# Fitting a nanobody to the sheet of a histidine kinase domain

An exposed β-sheet poses an awkward chemical problem. Small and greasy side chains lie beside charged ones, so a binder must cover the nonpolar surface without stranding a charge away from water. The target here, a histidine kinase domain-containing protein from the Terrabacteria group, offered such a site, with alanine, valine and isoleucine among arginines and glutamates.

Target sequence: MEPTLFRIIQEAMNNARKHARAKNVEVAVAFQPHAVSAIVRDDGVGFDVAAAEGRLDSGRHLGMISMRERAELEKGRLEIRSQIGKGTEVRVSFEH

Starting nanobody: EVQLVESGGGLVQAGGSLRLSCVASGITFDGFLHAWYRQPPGNERDWVATINFDRTSYADSVKGRFTVSRDNAKNTLYLQMNSLEPEDTATYYCWDFSDRIWGQGTLVTVSS

The two are predicted to dock like this:
């Protein structure tokens, strides 16, 4: 759980630096009795999530697959929200 | 500007019910980690209930009596409180994780 959460945060931060060229990245974690959740938000270039998921060769597509697979292995839920010009948010929650 | 405004608090007798509302402006209640907390007089703020995506969870002290829900059309988070007890007396706060925003609170007083 904790290692998986940290790896997802790391990947989202790497995407912000490498692909989004973001000036600012915000990371927040919430601990609640039944769950741990995190958000990684950047102010980078953003992207079209649906289009990127359709492109098997893109580095961004592979990064999204990796984060989703890490979340699924722990029965977590992950959502990626992004829009060109509006930055990217990665949201993840693990229940226990 | 982002703002959460709670309402629906008041004085109610033990065994009664209240429905609290939290209306958001400047953000959308989109289902990612919204919660109710309460602060009893002279005590620290305690977690009450969470709605996260399509899942809900509750503190043991309110489980079965309280229900959290949201109405996307009205951008409103609700807390239905049934079978109220004097120990439920508190100021109730709405919370949004994505922007770490608290409401100003609404006072609930449950009398014997």

Residues are numbered sequentially along each chain, without an antibody scheme, and every edit was to the binder. Structures and outcomes were computed rather than measured, with each effect inferred by comparing the scores of predicted interfaces.

## Phe32→Tyr + Ala35→Leu + Phe53→Asn + Phe97→Tyr

In CDR1, Phe32 rested on target Ile39 and Arg91, and Ala35 grazed target Gln32. CDR2's Phe53 lay against target Arg77 and Glu79, while CDR3's Phe97 covered a largely nonpolar target patch, Ala28 to Ala30 and Ser37 to Ile39.

The mutant ranked far worse than the start and could not be placed reliably. New hydroxyls may have suited the greasy surface poorly.

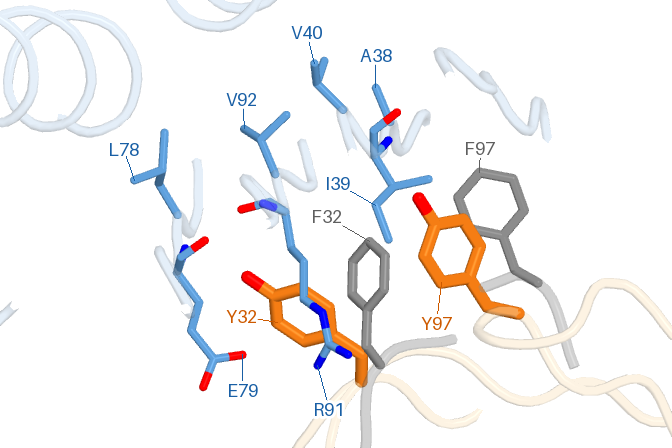
Phe97→Tyr and Phe32→Tyr overlaid on the earlier pose, with old side chains gray, new ones orange, and target residues, including Ile39 and Arg91, blue. Only one of the repeated predictions is pictured each time, with dashes for its possible hydrogen bonds; the discussion ignores those that don't recur across predictions.

## Asp30→Ser + Phe32→His + Tyr58→Phe + Ser98→Arg

Near Phe32, binder Asp30 formed salt bridges with target Arg81 and Arg91. Tyr58 brushed target His34, and Ser98's backbone hydrogen-bonded to target Arg41.

Predicted binding was greatly reduced, leaving no dependable pose. Removing an acid and adding a base near these arginines was plausibly unfavorable.

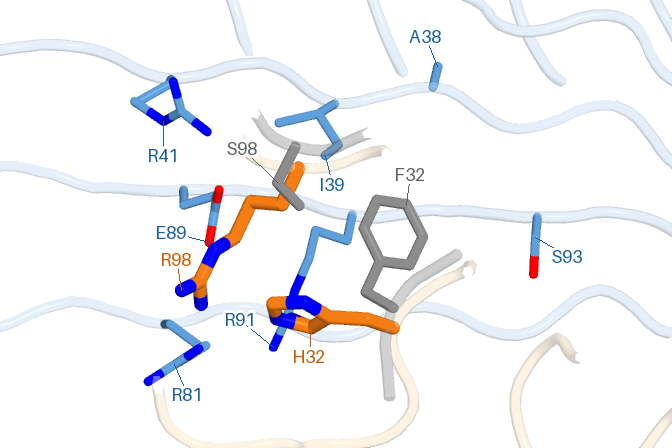
Phe32→His and Ser98→Arg with target Ile39, Arg41 and Arg91.

## Asn52→Leu + Asp54→Ser + Ser98→Pro

In CDR2, Asn52 hydrogen-bonded to target Ser93 and Asp54 paired with target Arg77. Ser98 held the backbone bond to target Arg41.

This mutant ranked better and became the best design so far. Leu52 packed against target Ser93 and Glu95, Ser54 only skimmed target Arg77, and Pro98 kept the backbone bond. Binder Trp95 also reached target Ala30. Added packing and a stiffer CDR3 may have outweighed the lost salt bridge.

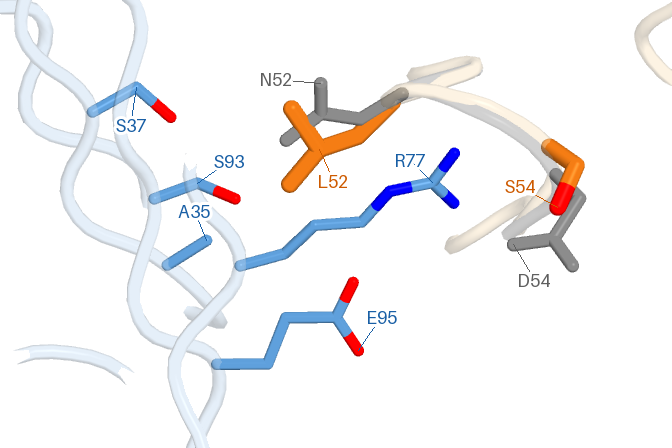
Asn52→Leu and Asp54→Ser with target Arg77, Ser93 and Glu95.

## Leu33→Gly + Phe53→Ile + Arg55→Glu + Tyr58→Asn

Leu33 and Tyr58 made only glancing contacts, whereas Phe53 leaned on target Arg77 and Glu79, and Arg55 formed a salt bridge with target Glu95.

The edits were predicted to weaken binding sharply, and no trustworthy complex emerged. Glu55 may have repelled target Glu95, with the missing ring adding to the cost.

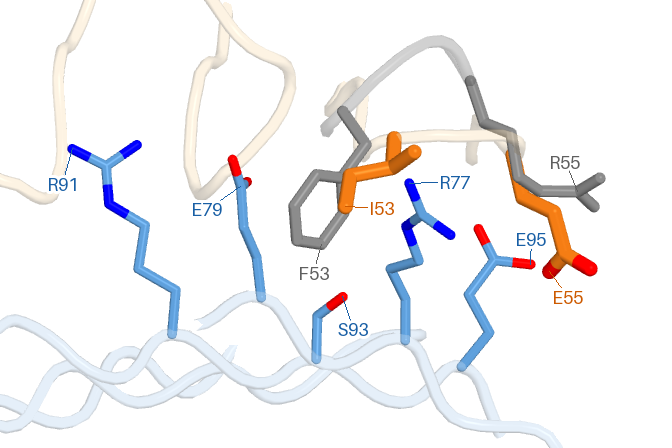
Phe53→Ile and Arg55→Glu with target Arg77, Glu79 and Glu95.

## Asp30→Tyr + Thr50→Pro + Ser54→Ala + Phe97→Trp

Asp30 bridged target Arg81 and Arg91, Thr50 hydrogen-bonded to target Gln32, Ser54 skimmed target Arg77, and Phe97 covered the nonpolar patch.

The mutant was far inferior by the score, its placement uncertain. Proline could have distorted the binder's strand, and tryptophan may have been too bulky.

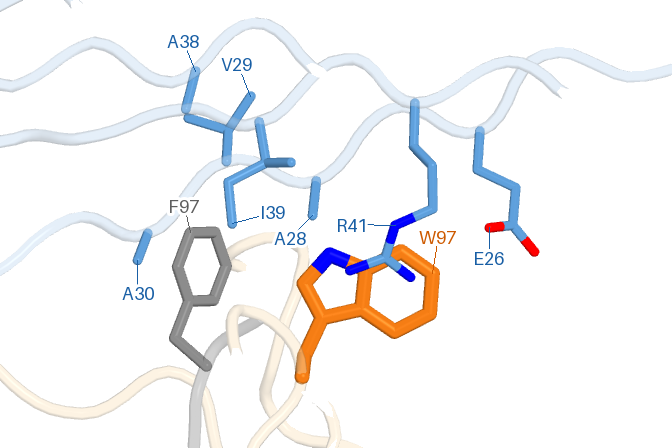
Phe97→Trp with target Ala28, Ala30 and Ile39.

## Leu33→Lys + Phe53→Leu + Phe97→Leu + Asp99→Arg

Leu33 bordered the patch beneath Phe97, Phe53 met target Arg77 and Glu79, and Asp99 formed a salt bridge with target Arg41.

This combination was predicted to be very harmful and gave no reliable pose. Reversing the charge facing target Arg41 was one likely liability, and shrinking both aromatic side chains another.

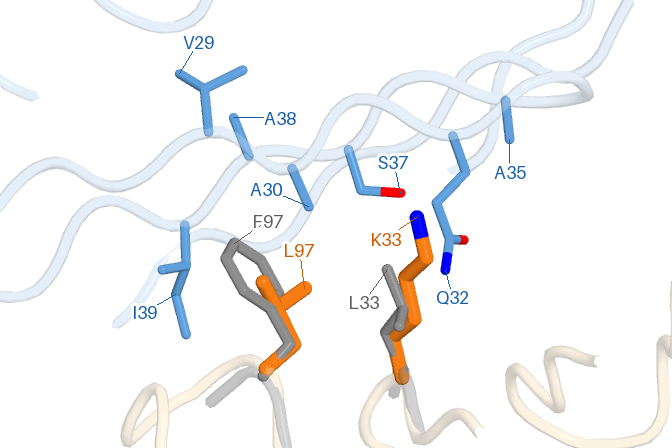
Phe97→Leu and Leu33→Lys overlaid on the earlier pose, with target Ala30, Gln32 and Ile39.

## His34→Gln + Phe97→Leu + Pro98→Ala + Arg100→Asn

Binder His34 had no steady partner. Next to Phe97, Pro98 bonded to target Arg41, while Arg100 paired with target Glu26 and touched target Ala28.

The mutant ranked far worse, with its position unresolved. Branched leucine may have covered the patch less well than a flat ring, though the neighboring edits could also have mattered.

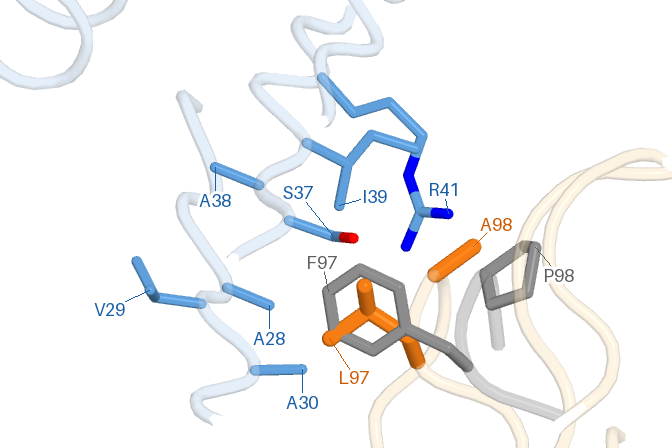
Phe97→Leu and Pro98→Ala with target Ala28, Ile39 and Arg41.

## Leu52→Ile + Tyr58→His + Phe97→Trp + Pro98→Val

Leu52 sat against target Ser93 and Glu95, Tyr58 brushed target His34, and Phe97 and Pro98 spanned the patch and target Arg41.

Predicted binding was much reduced. Ile52 made only faint contacts, Trp97 no longer reached target Ser37, and Val98 traded the backbone bond for contact with target Ile39. Binder Phe32 lost its hold on that isoleucine, suggesting that the new shapes disturbed the wider fit.

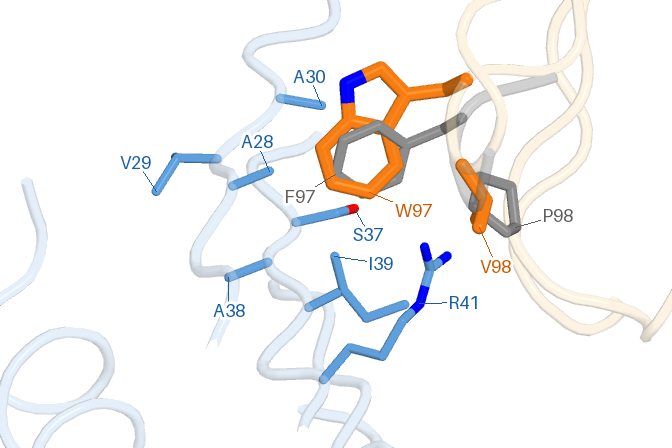
Phe97→Trp and Pro98→Val with target Ser37, Ile39 and Arg41.

## Thr50→Tyr + Leu52→Asn + Arg100→Tyr

Thr50 engaged target Gln32, Leu52 met target Ser93 and Glu95, and Arg100 paired with target Glu26.

By the score, this mutant was far inferior. Tyr50 and Tyr100 hydrogen-bonded to the target backbone at His34 and Val29, respectively, and Asn52 to target Ser37 and Ser93. Such bonds largely replace bonds to water, and apparently did not repay the lost salt bridge and altered packing.

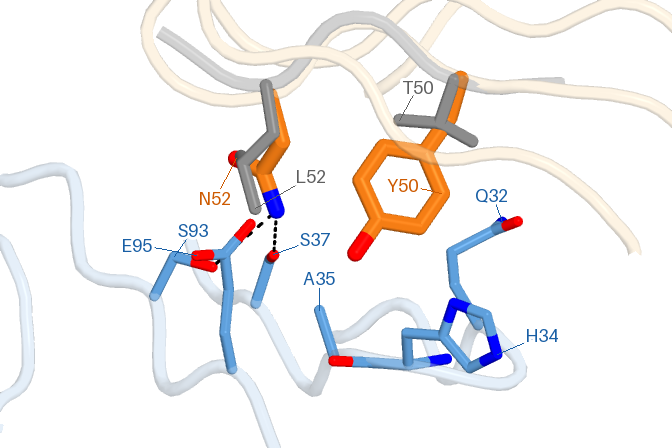
Leu52→Asn and Thr50→Tyr with target Gln32, His34 and Ser93.

## Leu52→Phe + Ser54→Thr + Asp99→Glu + Arg100→Ser

Leu52 and Ser54 faced target Ser93 and Arg77, respectively, while Asp99 and Arg100 complemented target Arg41 and Glu26.

The edits were predicted to weaken binding greatly. No credible pose was available to explain why, although crowding by Phe52 was a possibility.

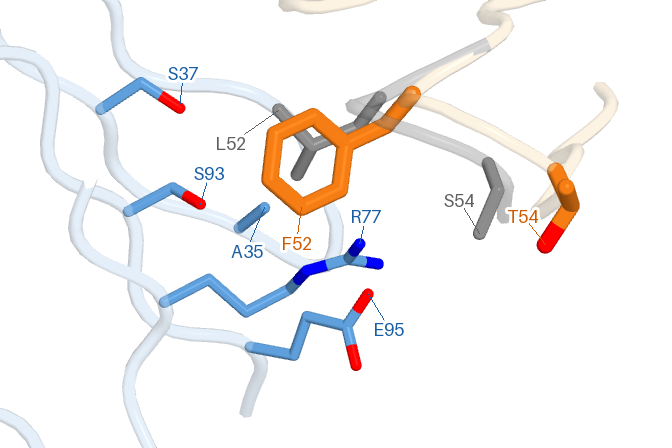
Leu52→Phe and Ser54→Thr with target Arg77, Ser93 and Glu95.

## Thr28→Ile + Leu52→Glu + Pro98→Thr

CDR1's Thr28 made no lasting contact, Leu52 rested on target Ser93 and Glu95, and Pro98 bonded to target Arg41.

The mutant ranked worse. Glu52 hydrogen-bonded to target Ser37 and Ser93 but left target Glu95. Thr98 kept the backbone bond and touched target Ile39. An acid may have been a poor substitute for leucine so near a target glutamate.

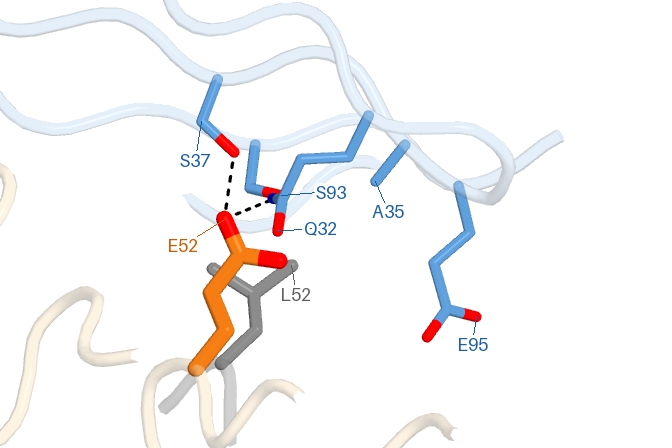
Leu52→Glu with target Ser37, Ser93 and Glu95.

## Asp30→Gln + Thr50→Glu + Phe97→Met

Asp30 paired with target Arg81 and Arg91, Thr50 bonded to target Gln32, and Phe97 occupied the patch.

Predicted binding was essentially unchanged, and the edits were not kept. Gln30 gave up the salt bridges for a backbone hydrogen bond to target Arg91, Glu50 still bonded to target Gln32, and Met97 covered most of the patch. Flexible methionine could probably mold itself to much the same surface as the ring.

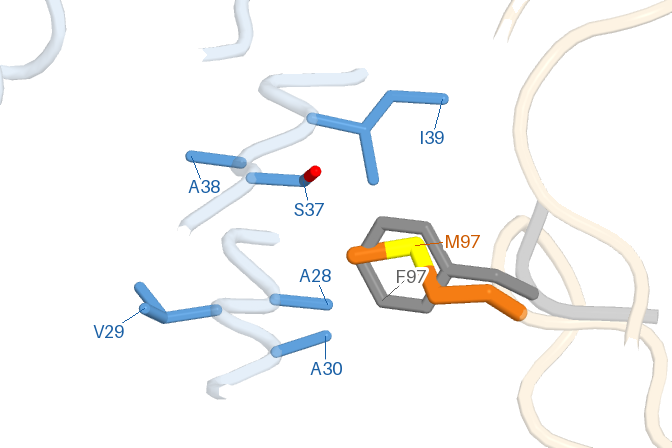
Phe97→Met with target Ala28, Ala30 and Ile39.

## Phe32→Gly + Phe97→Leu + Arg100→Ile

Phe32 lay across target Ser37 to Ile39, Arg91 and Val92, adjoining Phe97's footprint, and Arg100 paired with target Glu26.

These edits were predicted to be severely harmful, and the binder found no convincing position. Losing both rings probably stripped too much packing from the center.

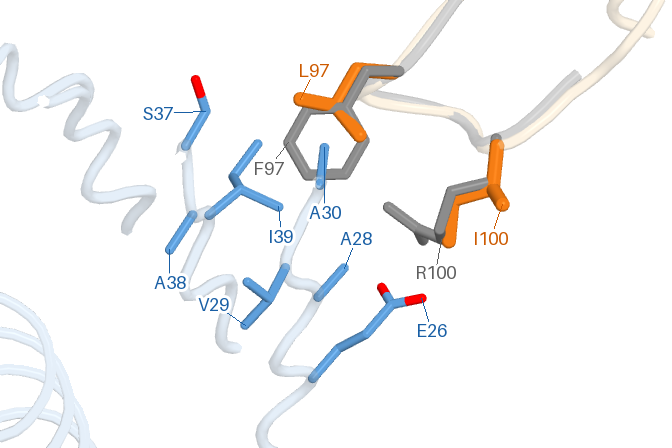
Phe97→Leu and Arg100→Ile overlaid on the earlier pose, with target Glu26, Ala28 and Ile39.

## Arg55→Asn + Pro98→Thr + Arg100→Asn

Arg55 and Arg100 formed salt bridges with target Glu95 and Glu26, respectively. Arg100 also sat near the like charge of target Arg41, Pro98's partner.

The set was predicted to be harmless but was not carried forward. Asn55 hydrogen-bonded to target Glu95, Thr98 retained the backbone bond, and Asn100 had no stable contact. Both salt bridges appeared dispensable, perhaps partly because a repulsion disappeared too.

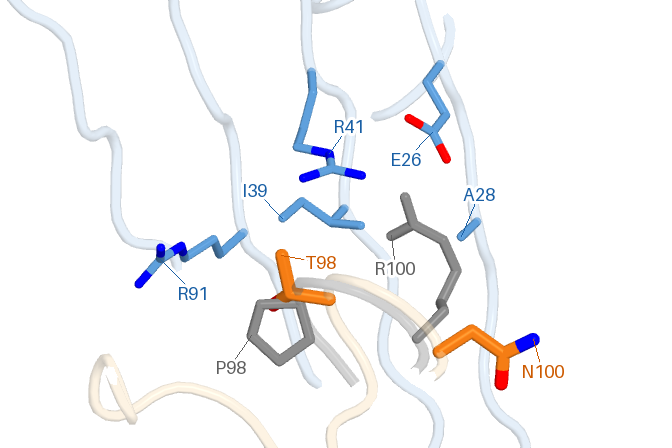
Pro98→Thr and Arg100→Asn with target Glu26, Ile39 and Arg41.

## His34→Gln + Leu52→Asn + Pro98→Thr

Binder His34 lacked a regular partner, Leu52 contacted target Ser93 and Glu95, and Pro98 bonded to target Arg41.

The mutant was inferior by the score. Asn52 exchanged packing for hydrogen bonds to target Ser37 and Ser93, while Thr98 preserved the backbone bond. Because Thr98 had just been tolerated, losing leucine seemed the likelier cause.

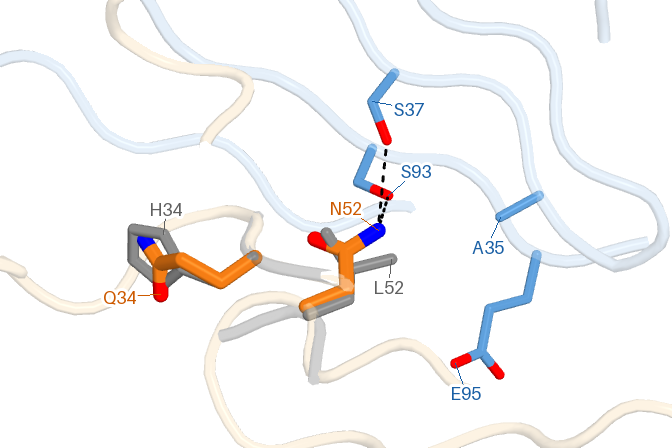
Leu52→Asn and His34→Gln with target Ser37, Ser93 and Glu95.

## Phe32→Lys + Thr50→Gln + Asp99→Tyr

Phe32 covered the surface around target Ile39 and Arg91, Thr50 bonded to target Gln32, and Asp99 paired with target Arg41.

Predicted binding was sharply reduced, with no well-defined complex. Placing lysine near one target arginine while removing another's acidic partner was probably costly.

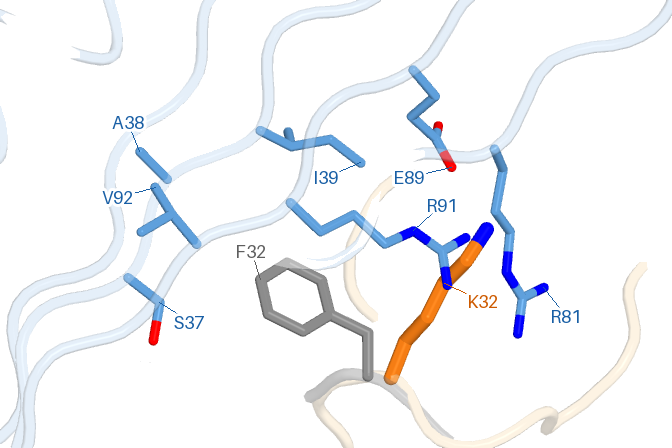
Phe32→Lys overlaid on the earlier pose, with target Ile39, Arg81 and Arg91.

## His34→Glu + Arg55→Asn + Thr56→Pro + Asp99→Glu

Binder His34 and Thr56 made no steady contacts. Arg55 paired with target Glu95, and Asp99 with target Arg41.

The edits were predicted to strengthen binding, making this the best design so far. Glu99 kept the salt bridge, Asn55 merely grazed target Glu95, and Glu34 and Pro56 found no lasting partners. The contacts did not explain the gain, though a more negative binder may have suited this arginine-rich face.

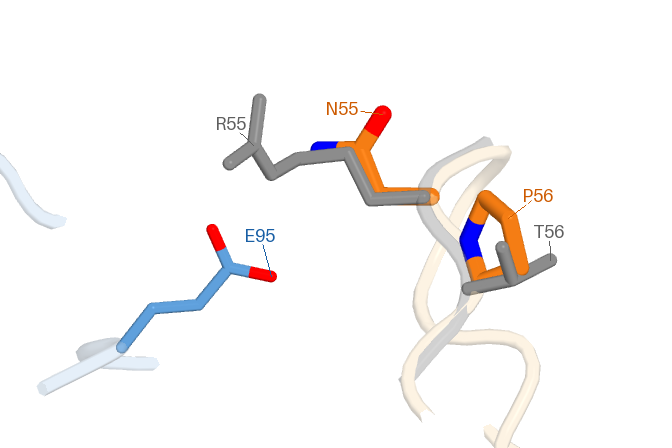
Arg55→Asn and Thr56→Pro with target Glu95.

## Gly31→Ala + Phe32→Tyr + Leu52→Phe

Gly31 brushed target Arg91, Phe32 covered that residue and target Ser37 to Ile39, and Leu52 met target Ser93 and Glu95.

The mutant ranked far worse and could not be positioned with confidence. Every edit added bulk, so crowding was a plausible cause.

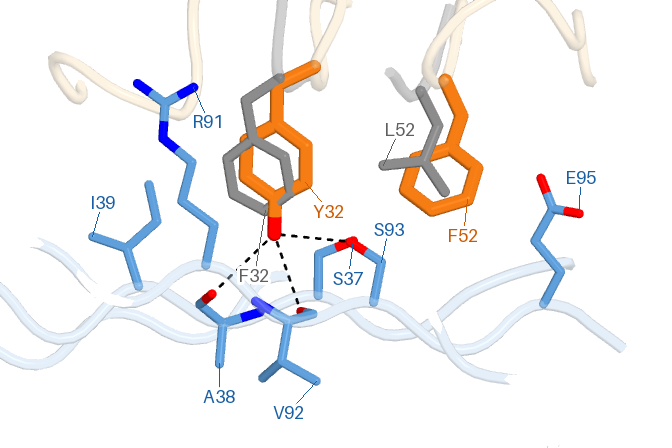
Phe32→Tyr and Leu52→Phe with target Ile39, Arg91 and Ser93.

## The resulting design

The overall best carried Asn52→Leu + Asp54→Ser + Ser98→Pro together with His34→Glu + Arg55→Asn + Thr56→Pro + Asp99→Glu. It ranked far better than the start, and its interface was predicted with moderate confidence.

Final sequence: EVQLVESGGGLVQAGGSLRLSCVASGITFDGFLEAWYRQPPGNERDWVATILFSNPSYADSVKGRFTVSRDNAKNTLYLQMNSLEPEDTATYYCWDFPERIWGQGTLVTVSS

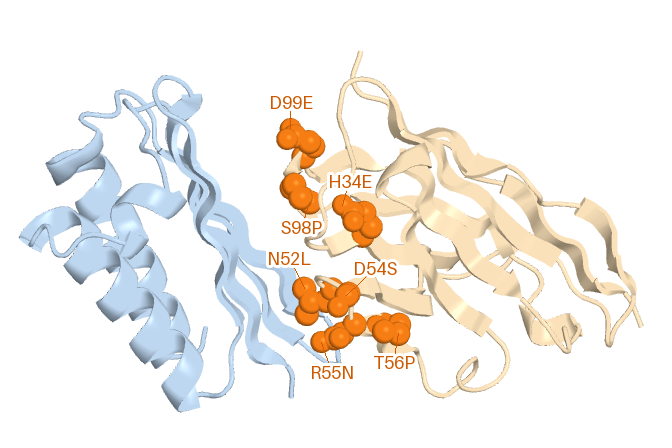
The final complex, with the target pale blue, the binder pale orange, and side chains that differ from the start as orange spheres.

## What this target wants from a binder

Because edits always came in groups, preferences at single positions remained inferences. The predictions favored a hydrophobic center, with binder Phe32 over target Ile39 and Arg91, and binder Phe97 over the alanine-rich patch. Methionine was tolerated at 97, whereas leucine, tyrosine and tryptophan appeared only in far worse mutants, as did every replacement of Phe32 or Phe53.

In CDR2, they favored Phe53 against target Arg77 and Glu79, and leucine at 52 against target Ser93 and Glu95, in preference to polar, β-branched or larger side chains. Binder Thr50 and framework Tyr37 supplied hydrogen bonds to target Gln32, and framework Trp47 covered target Pro33 and His34.

At the rim, the predictions favored an acid at binder position 99 and a backbone hydrogen bond from 98, both directed at target Arg41. The salt bridges of binder Asp30, Arg55 and Arg100 appeared replaceable. The changes to avoid, by these predictions, were adding positive charge near the target's arginines, hollowing out or overfilling the center, and trading nonpolar packing for extra hydrogen bonds.